The target was the bacterial molybdopterin synthase catalytic subunit.

Target sequence: MIELISEKISVDKILNNLEDHSTGAVVLFLGRVRDHANGRQVTRMAYEAYAEMAHKKMQEIEDEVKKRWPVQKIAMMHRTGELELGEVSVAIAVACPHRKEAFQACQFAIDTLKETVPIWKKEQFVDGEAWVEGTVPDSGITQ

Starting binder sequence: DTLKRLVEIHEKDKELMPEKAKEAFERFKDFVENEGDSNEAEGRRRFRILMKAFQEAAEERRKQ

Folding the sequences together gives this model.
Amino acid sequence: MIELISEKISVDKILNNLEDHSTGAVVLFLGRVRDHANGRQVTRMAYEAYAEMAHKKMQEIEDEVKKRWPVQKIAMMHRTGELELGEVSVAIAVACPHRKEAFQACQFAIDTLKETVPIWKKEQFVDGEAWVEGTVPDSGITQ
Amino acid sequence: DTLKRLVEIHEKDKELMPEKAKEAFERFKDFVENEGDSNEAEGRRRFRILMKAFQEAAEERRKQ
């Protein structure tokens, strides 16, 4: 289940999609909107994507994860549009027979998504006198 | 991911890239092929330029 959605991410929908009696472990990662970034208070956040490319890259992450680990099912959902503080911006769930591989695959998926998928966030900050809109790239260099 | 891995990942979908991203990708690819692993920081900087090009293309589409 690979989706870019403008509505709230439903954890229940994700877990129902990963239901499988042969699964011994499910690992769920949730990225949430925080009330600060780089020492500044955040009041509003939005995510944007280069949609077709972003979806294609997320599908390729699923394919790679399934090649490297015994992943039975995976979900990757990323929110687009405006989010409230504390809302889920990204969810990745991985189902494997055992927990070690589920953790490894989930970590690989989120790290690769943040590095290679053209999704970025825009943040609006309190700036003492006025609201300031800032853009913070979600992709980065990992060593 | 290594710089070579990032080239492989994005080469697969070059046809989906906006023109600015294609130009940035070819420069990134050329650097990785000629410099290899000798200058990781510069390779990462060029990759960030590629990612910025996607953002710029999306912004241009919103303007029309």
């Amino acid at each position: 289940m690979i989706e870019l959605i403008s509505e709230k991410i439903s954890v229940d929908k994700i877990l129902n999609n990963l239901e499988d009696h042969s699964t011994g472990a499910v690992v769920l990662f949730l990225g949430r909107v925080r009330d600060h970034a780089n020492g500044r208070q955040v009041t509003r956040m939005a995510y944007e994507a280069y949609a077709e490319m972003a979806h294609k890259k997320m599908q390729e992450i699923e394919d790679e994860v399934k090649k490297r680990w015994p992943v039975q099912k995976i979900a990757m959902m990323h929110r687009t549009g405006e989010l409230e503080l504390g809302e889920v911006s990204v969810a990745i769930a991985v189902a494997c027979p055992h927990r070690k591989e589920a953790f490894q695959a989930c970590q690989f998926a989120i790290d690769t998504l943040k590095e290679t998928v053209p999704i970025w966030k825009k943040e609006q900050f309190v700036d003492g006198e006025a609201w300031v809109e800032g853009t913070v790239p979600d992709s980065g260099i990992t060593q | 991911d290594t710089l070579k891995r990032l080239v492989e990942i994005h080469e697969k979908d070059k046809e989906l890239m906006p023109e600015k991203a294609k130009e940035a990708f070819e420069r990134f690819k050329d650097f990785v092929e000629n410099e290899g692993d000798s200058n990781e920081a510069e390779g990462r900087r060029r990759f960030r330029i590629l990612m910025k090009a996607f953002q710029e293309a999306a912004e241009e589409r919103r303007k029309q």

All structures and binding effects described here came from computation rather than experiment.

Round 1 made the binder substitutions T2->R and L3->F in helix 1, where neither original residue had a steady target contact. Predicted binding was essentially unchanged, so the starting design remained the parent sequence. R2 formed a salt bridge with target E115 and lay against target I141, which F3 only grazed. Binder D1 and R44 lost their bonds to that glutamate, suggesting an exchange of partners with no net gain.

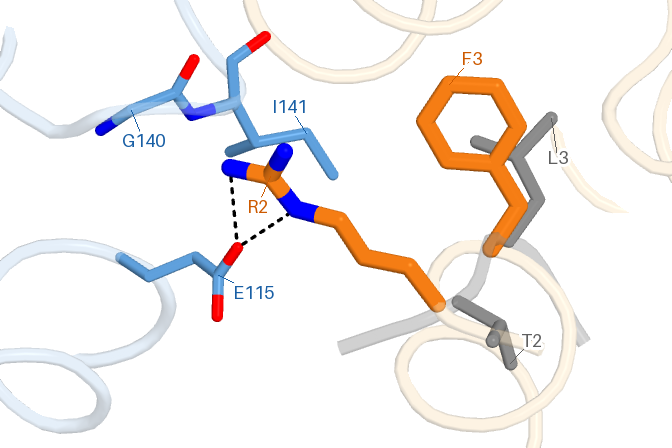
T2->R and L3->F near target E115 and I141, with old side chains gray, new ones orange and target residues blue. The close-ups each come from a single predicted structure, whose polar contacts are dashed; the text follows the consensus of the predictions, so the two can differ.

Round 2 tried A58->L in helix 3, where the alanine rested against target W120. The variant was predicted to bind far more weakly and was dropped. No reliable bound arrangement emerged, perhaps because leucine needed more room than the site offered.

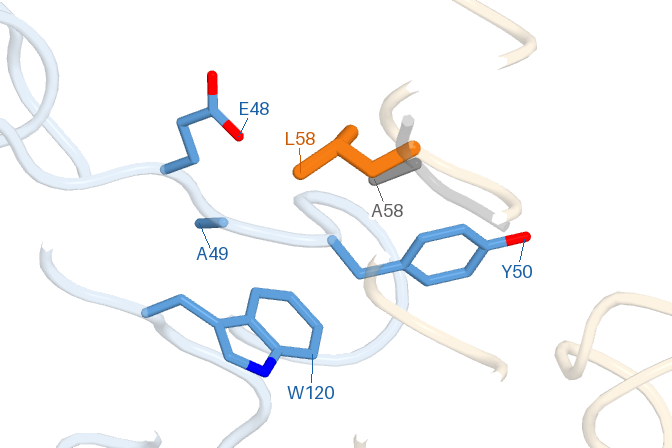
A58->L beside target E48, A49, Y50 and W120.

Round 3 combined R45->M and M51->T in helix 3. R45 had no lasting target contact, and M51 brushed target E115 and T116. The modelled interface deteriorated sharply, leaving no dependable pose, and the pair was discarded. Threonine, branched close to the backbone, may have suited the helix poorly, but neither substitution was tested alone.

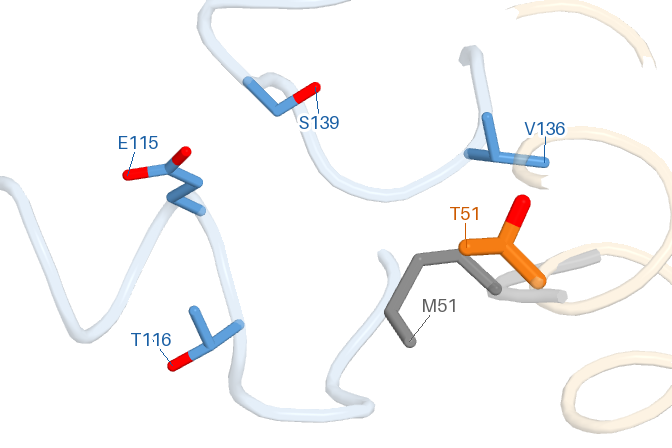
M51->T with target E115, T116, V136 and S139.

Round 4 introduced I9->S and F54->L. In helix 1, I9 lay against target K57 and shared a backbone hydrogen bond with it; in helix 3, F54 covered target Y50, M53 and P118. This design was predicted to bind more tightly and became the parent sequence. S9 kept the backbone bond and added another hydrogen bond to target K57, while L54 contacted target Y50, M53 and W120. The binder shifted, bringing its L16 and A57 into contact with target Y50. Smaller side chains plausibly let it settle better, though their separate contributions were unclear.

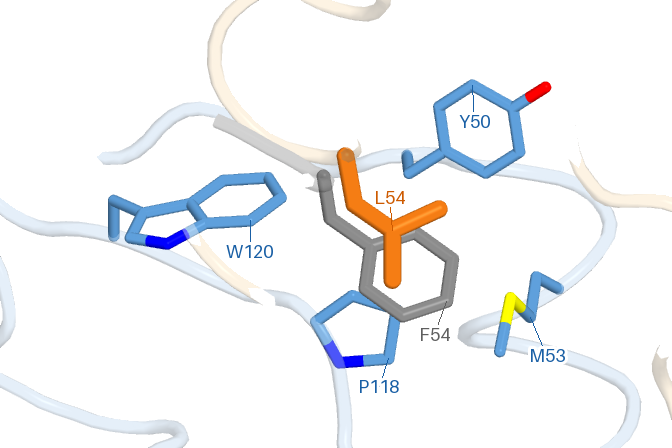
F54->L among target Y50, M53, P118 and W120.

Round 5 tested D13->Y in helix 1. The aspartate touched target M53 and formed salt bridges with target K56 and K57, close to the like-charged target E60. The substitution was predicted to destabilize the complex and was not kept. Y13 retained the packing but neither bridge, and neighbouring binder residues lost contacts with target E115 and T116. Charge pairing probably mattered more here than added surface.

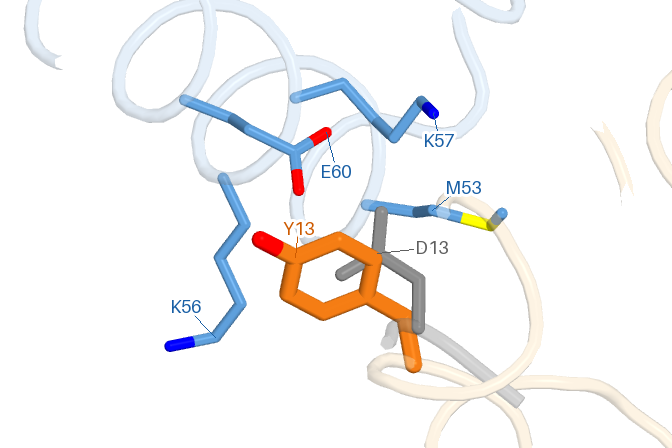
D13->Y facing target M53, K56, K57 and E60.

Round 6 paired S9->A with Q55->M. S9 hydrogen-bonded to target K57, and Q55, in helix 3, leaned on target W120. The modelled interface deteriorated, so the parent sequence stood. M55 still reached the tryptophan, whereas A9 kept only its backbone bond. Losing the serine hydroxyl was a likely cost, although the methionine could have contributed.

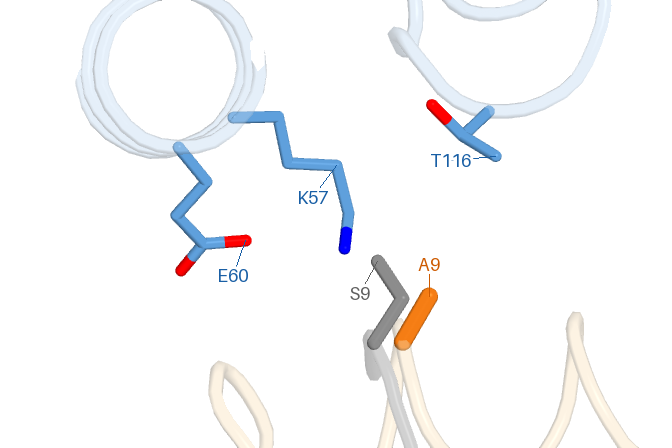
S9->A near target K57, E60 and T116.

In round 7, S9->L accompanied L16->Y. S9 bonded to target K57, while L16, also in helix 1, nestled against target E52, M53 and K56 and made a backbone hydrogen bond with target Y50. The design was predicted to bind much more weakly and was set aside. It could not be placed reliably on the target, and extra bulk at either position may have prevented a close fit.

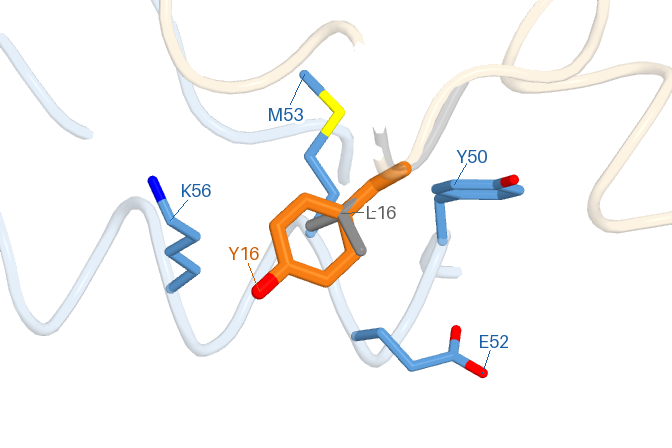
L16->Y beside target Y50, E52, M53 and K56.

Round 8 applied T2->R alone, at a threonine that only skimmed target E115. The modelled interface was about as good as before, and the parent sequence was retained. R2 contacted target I141 and bridged to target E115, but binder R5 lost its own bridge there. Again, one charge pair seemed merely to replace another.

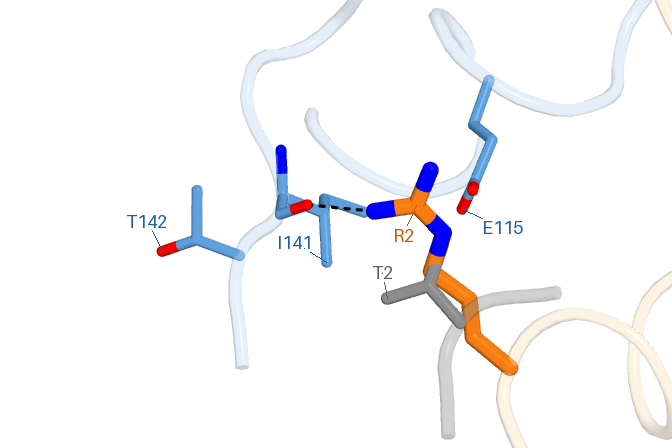
T2->R with target E115, I141 and T142.

Round 9 made L6->A in helix 1 and R62->E in helix 3. L6 rested on target E115, and R62 formed a salt bridge with target E48. Predicted binding hardly moved, and neither substitution was adopted. A6 just reached target T116, and E62 put a negative charge near target E48. New contacts from binder T2 and S9 may have compensated, or the original interactions may have contributed little.

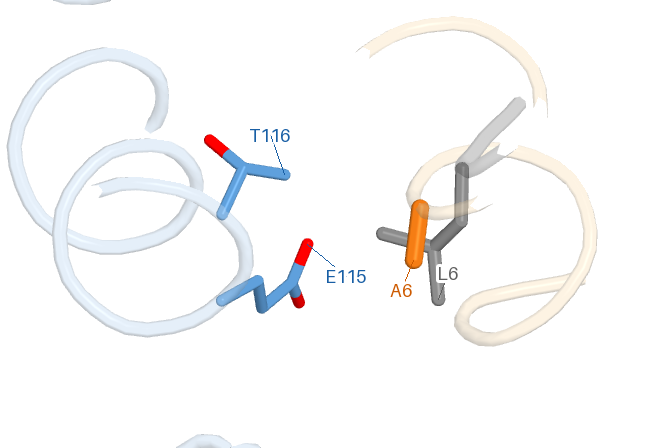
L6->A next to target E115 and T116.

Round 10 joined L16->D with F47->M. L16 sat against target E52, M53 and K56, while F47, in helix 3, lightly touched target E115. The pair was predicted to destabilize the complex severely and was rejected. No trustworthy pose remained to inspect, but aspartate would have removed nonpolar packing and placed a like charge near target E52.

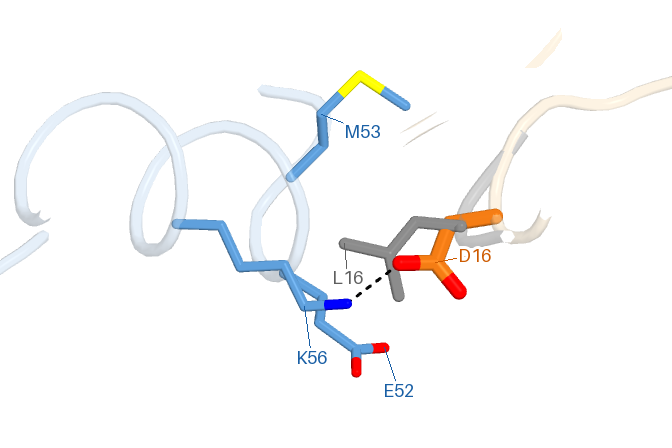
L16->D facing target E52, M53 and K56.

Round 11 tried D13->N with F47->M, replacing the aspartate that bridged target K56 and K57 and the phenylalanine that grazed target E115. This variant was predicted to bind more weakly and went no further. N13 touched target M53 and hydrogen-bonded to target E60, while M47 had no steady contact. Asparagine is close to aspartate in size but neutral, so the result fitted a need for negative charge, without excluding a cost from M47.

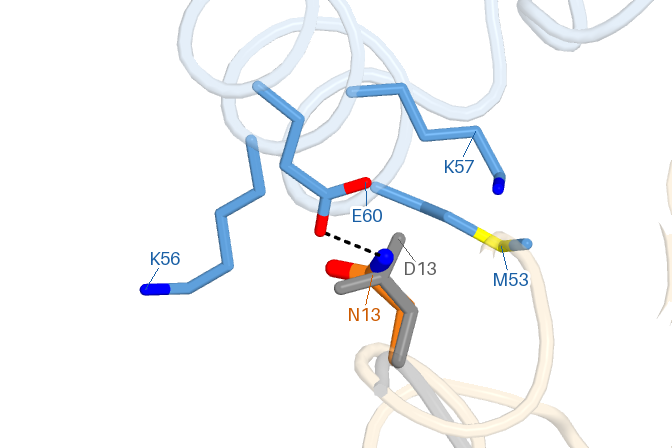
D13->N among target M53, K56, K57 and E60.

Round 12 brought together L16->R and E59->Y. L16 lay on target E52, M53 and K56, and E59, in helix 3, sat near the similarly charged target E48. The modelled interface deteriorated greatly, with no credible binding mode, and the parent sequence stayed. Every replacement of L16 had fared badly, suggesting that its site preferred a medium-sized nonpolar side chain, though each came with a second substitution.

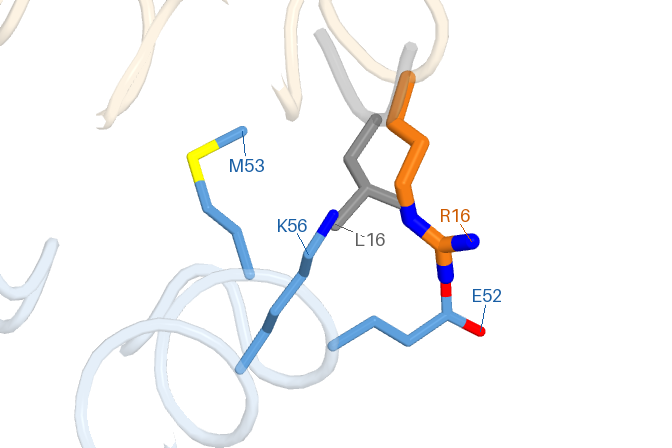
L16->R near target E52, M53 and K56.

Round 13 made the single substitution Q55->R, where glutamine contacted target W120. It was predicted to stabilize the complex and entered the parent sequence. R55 lay against both W120 and W131 of the target, and binder E59 now packed against target E48 without the close approach of their charges. Arginine's long chain and flat, positive tip suit aromatic rings, which probably explained the gain.

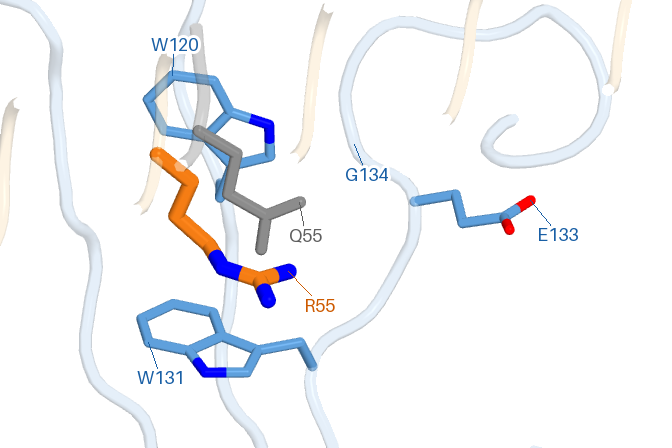
Q55->R with target W120, W131 and E133.

Round 14 combined E15->Y in helix 1 with R62->Q. E15 made glancing contact with target K56, while R62 packed and paired with target E48. The design was predicted to bind more weakly and was dropped. Y15 and Q62 only brushed those respective partners, binder E59 again brought its charge near target E48, and binder K12 lost a backbone hydrogen bond. The missing salt bridge was an incomplete explanation, since round 9 had tolerated its loss.

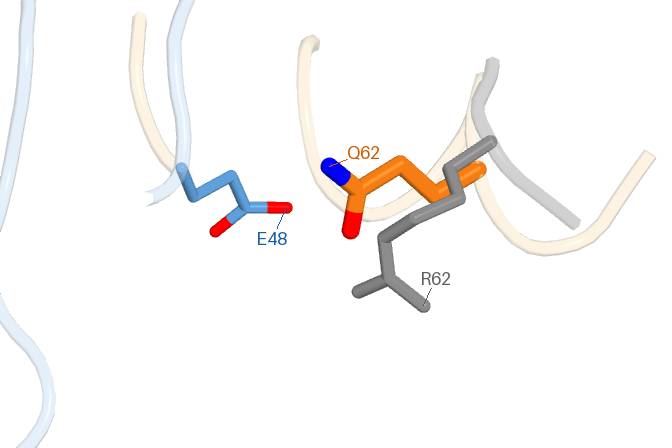
R62->Q beside target E48.

Round 15 tested K12->H in helix 1, where the lysine shared a backbone hydrogen bond with target K56. The modelled interface deteriorated, so lysine stayed. H12 preserved that bond, although binder H10 lost its contact with target T116. The contacts offered no clear explanation.

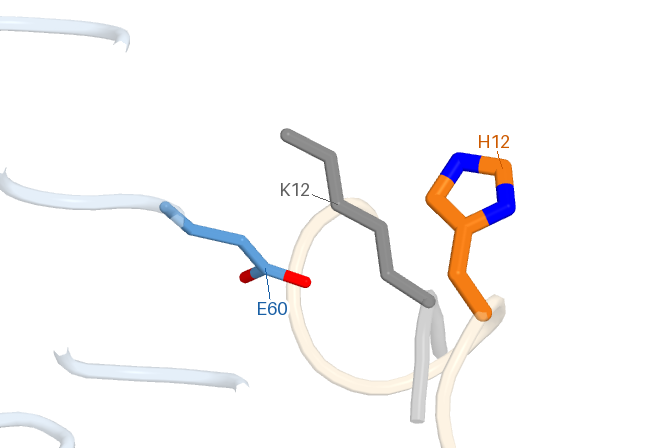
K12->H near target E60.

Round 16 introduced L3->F and F47->Y. L3 had no steady target contact, and F47 by now rested on target V136. The modelled interface improved, and both substitutions passed into the parent sequence. Y47 kept that packing and hydrogen-bonded to the backbone of target E115, while binder H10 gained a hydrogen bond to target K57. Because F3 found no lasting partner, the tyrosine hydroxyl was the likelier cause, though it was not tested alone.

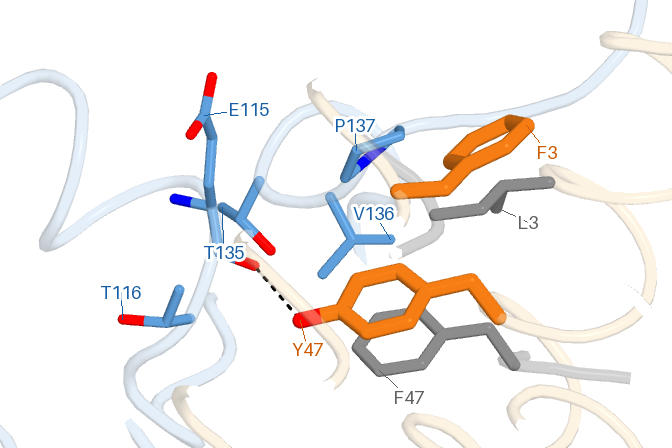
F47->Y and L3->F with target E115, T116 and V136.

Round 17 revisited T2->R and A58->L together. T2 had no stable contact, while A58 fitted against target E48 and Y50. The combination was predicted to destabilize the complex and was not retained. R2 bridged to target E115, and L58 contacted target E48, A49 and W120, but neither L58 nor binder A57 packed against target Y50. Given the separate tests in rounds 2 and 8, crowding by leucine seemed the main problem.

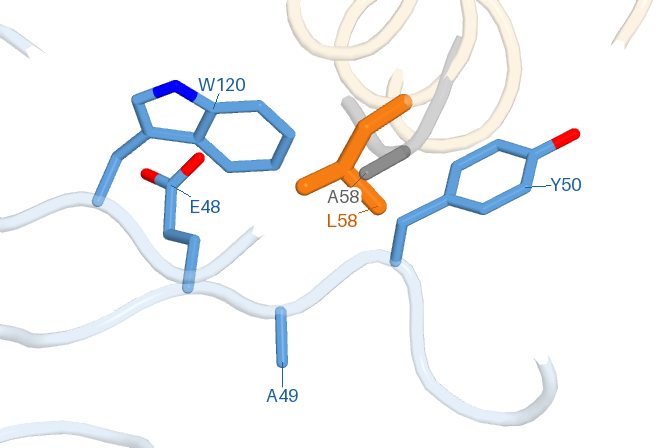
A58->L among target E48, A49, Y50 and W120.

Round 18 paired M17->Y with Y47->L. M17, in a loop, touched target M53; Y47 contacted target V136 and bonded to the backbone of target E115. The variant was predicted to bind far more weakly and was discarded. No convincing pose was found. Leucine could not supply the tyrosine's hydrogen bond, and a ring at binder position 17 may also have fitted poorly.

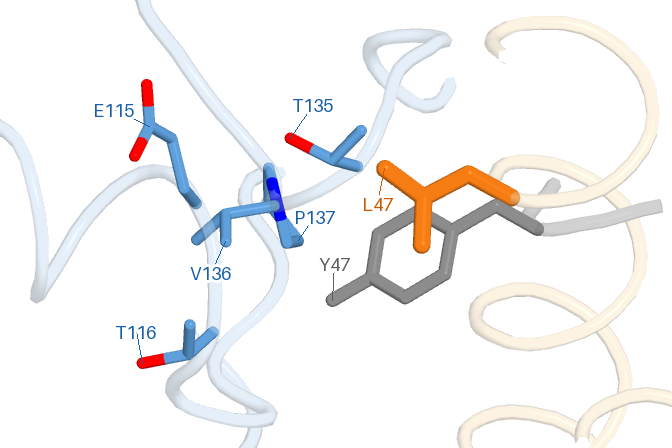
Y47->L near target E115, T116 and V136.

Round 19 made L54->F, restoring the original residue where leucine contacted target Y50, M53 and W120. The modelled interface deteriorated sharply, and leucine was kept. F54 touched target M53, P118 and W120 but not Y50, and binder D13, L16 and M17 each lost an interaction. The larger ring probably disturbed the seating of helix 1 and the following loop, supporting a role for F54->L in round 4.

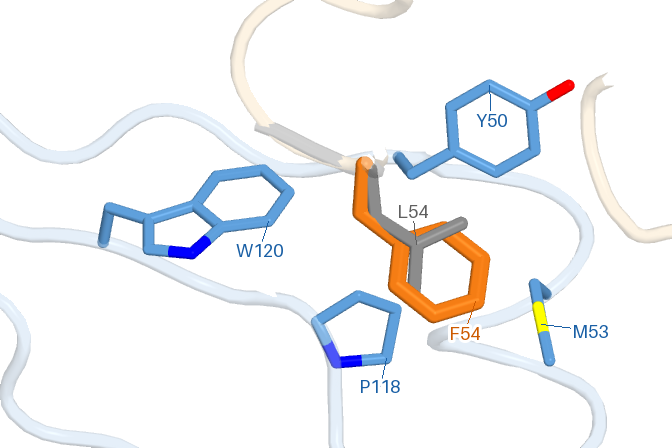
L54->F facing target Y50, M53, P118 and W120.

The best design was the one from round 16, carrying L3->F, I9->S, F47->Y, F54->L and Q55->R. It was predicted to bind far more tightly than the starting binder, with a confidently modelled interface.

Final binder sequence: DTFKRLVESHEKDKELMPEKAKEAFERFKDFVENEGDSNEAEGRRRYRILMKALREAAEERRKQ

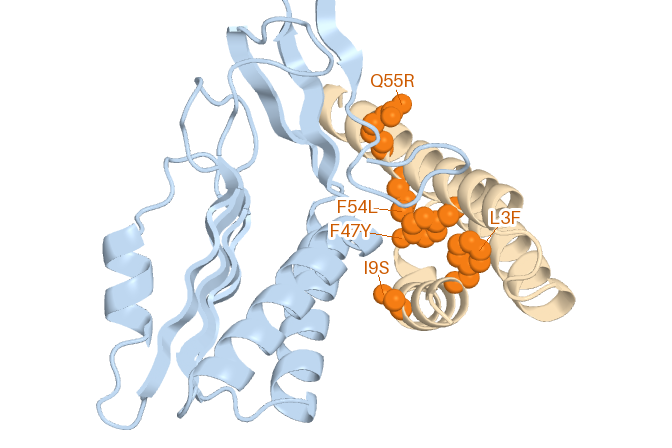
The whole final complex, with the target pale blue, the binder pale orange and side chains that differ from the start as orange spheres.

For this target, the predictions favored closely fitting nonpolar side chains around target Y50, M53 and W120: leucine at binder position 54, a small alanine at 58 and, on less direct evidence, leucine at 16 and methionines at 17 and 51. Around these, they favored binder D13 paired with target K56 and K57, a small hydrogen-bonding S9 beside target K57, R55 across target W120 and W131, and Y47 reaching the backbone of target E115. They disfavored extra bulk at binder positions 54 and 58, along with designs that neutralized position 13 or put a charged or aromatic residue at 16. Offering target E115 another arginine brought no predicted benefit when it only displaced an existing partner.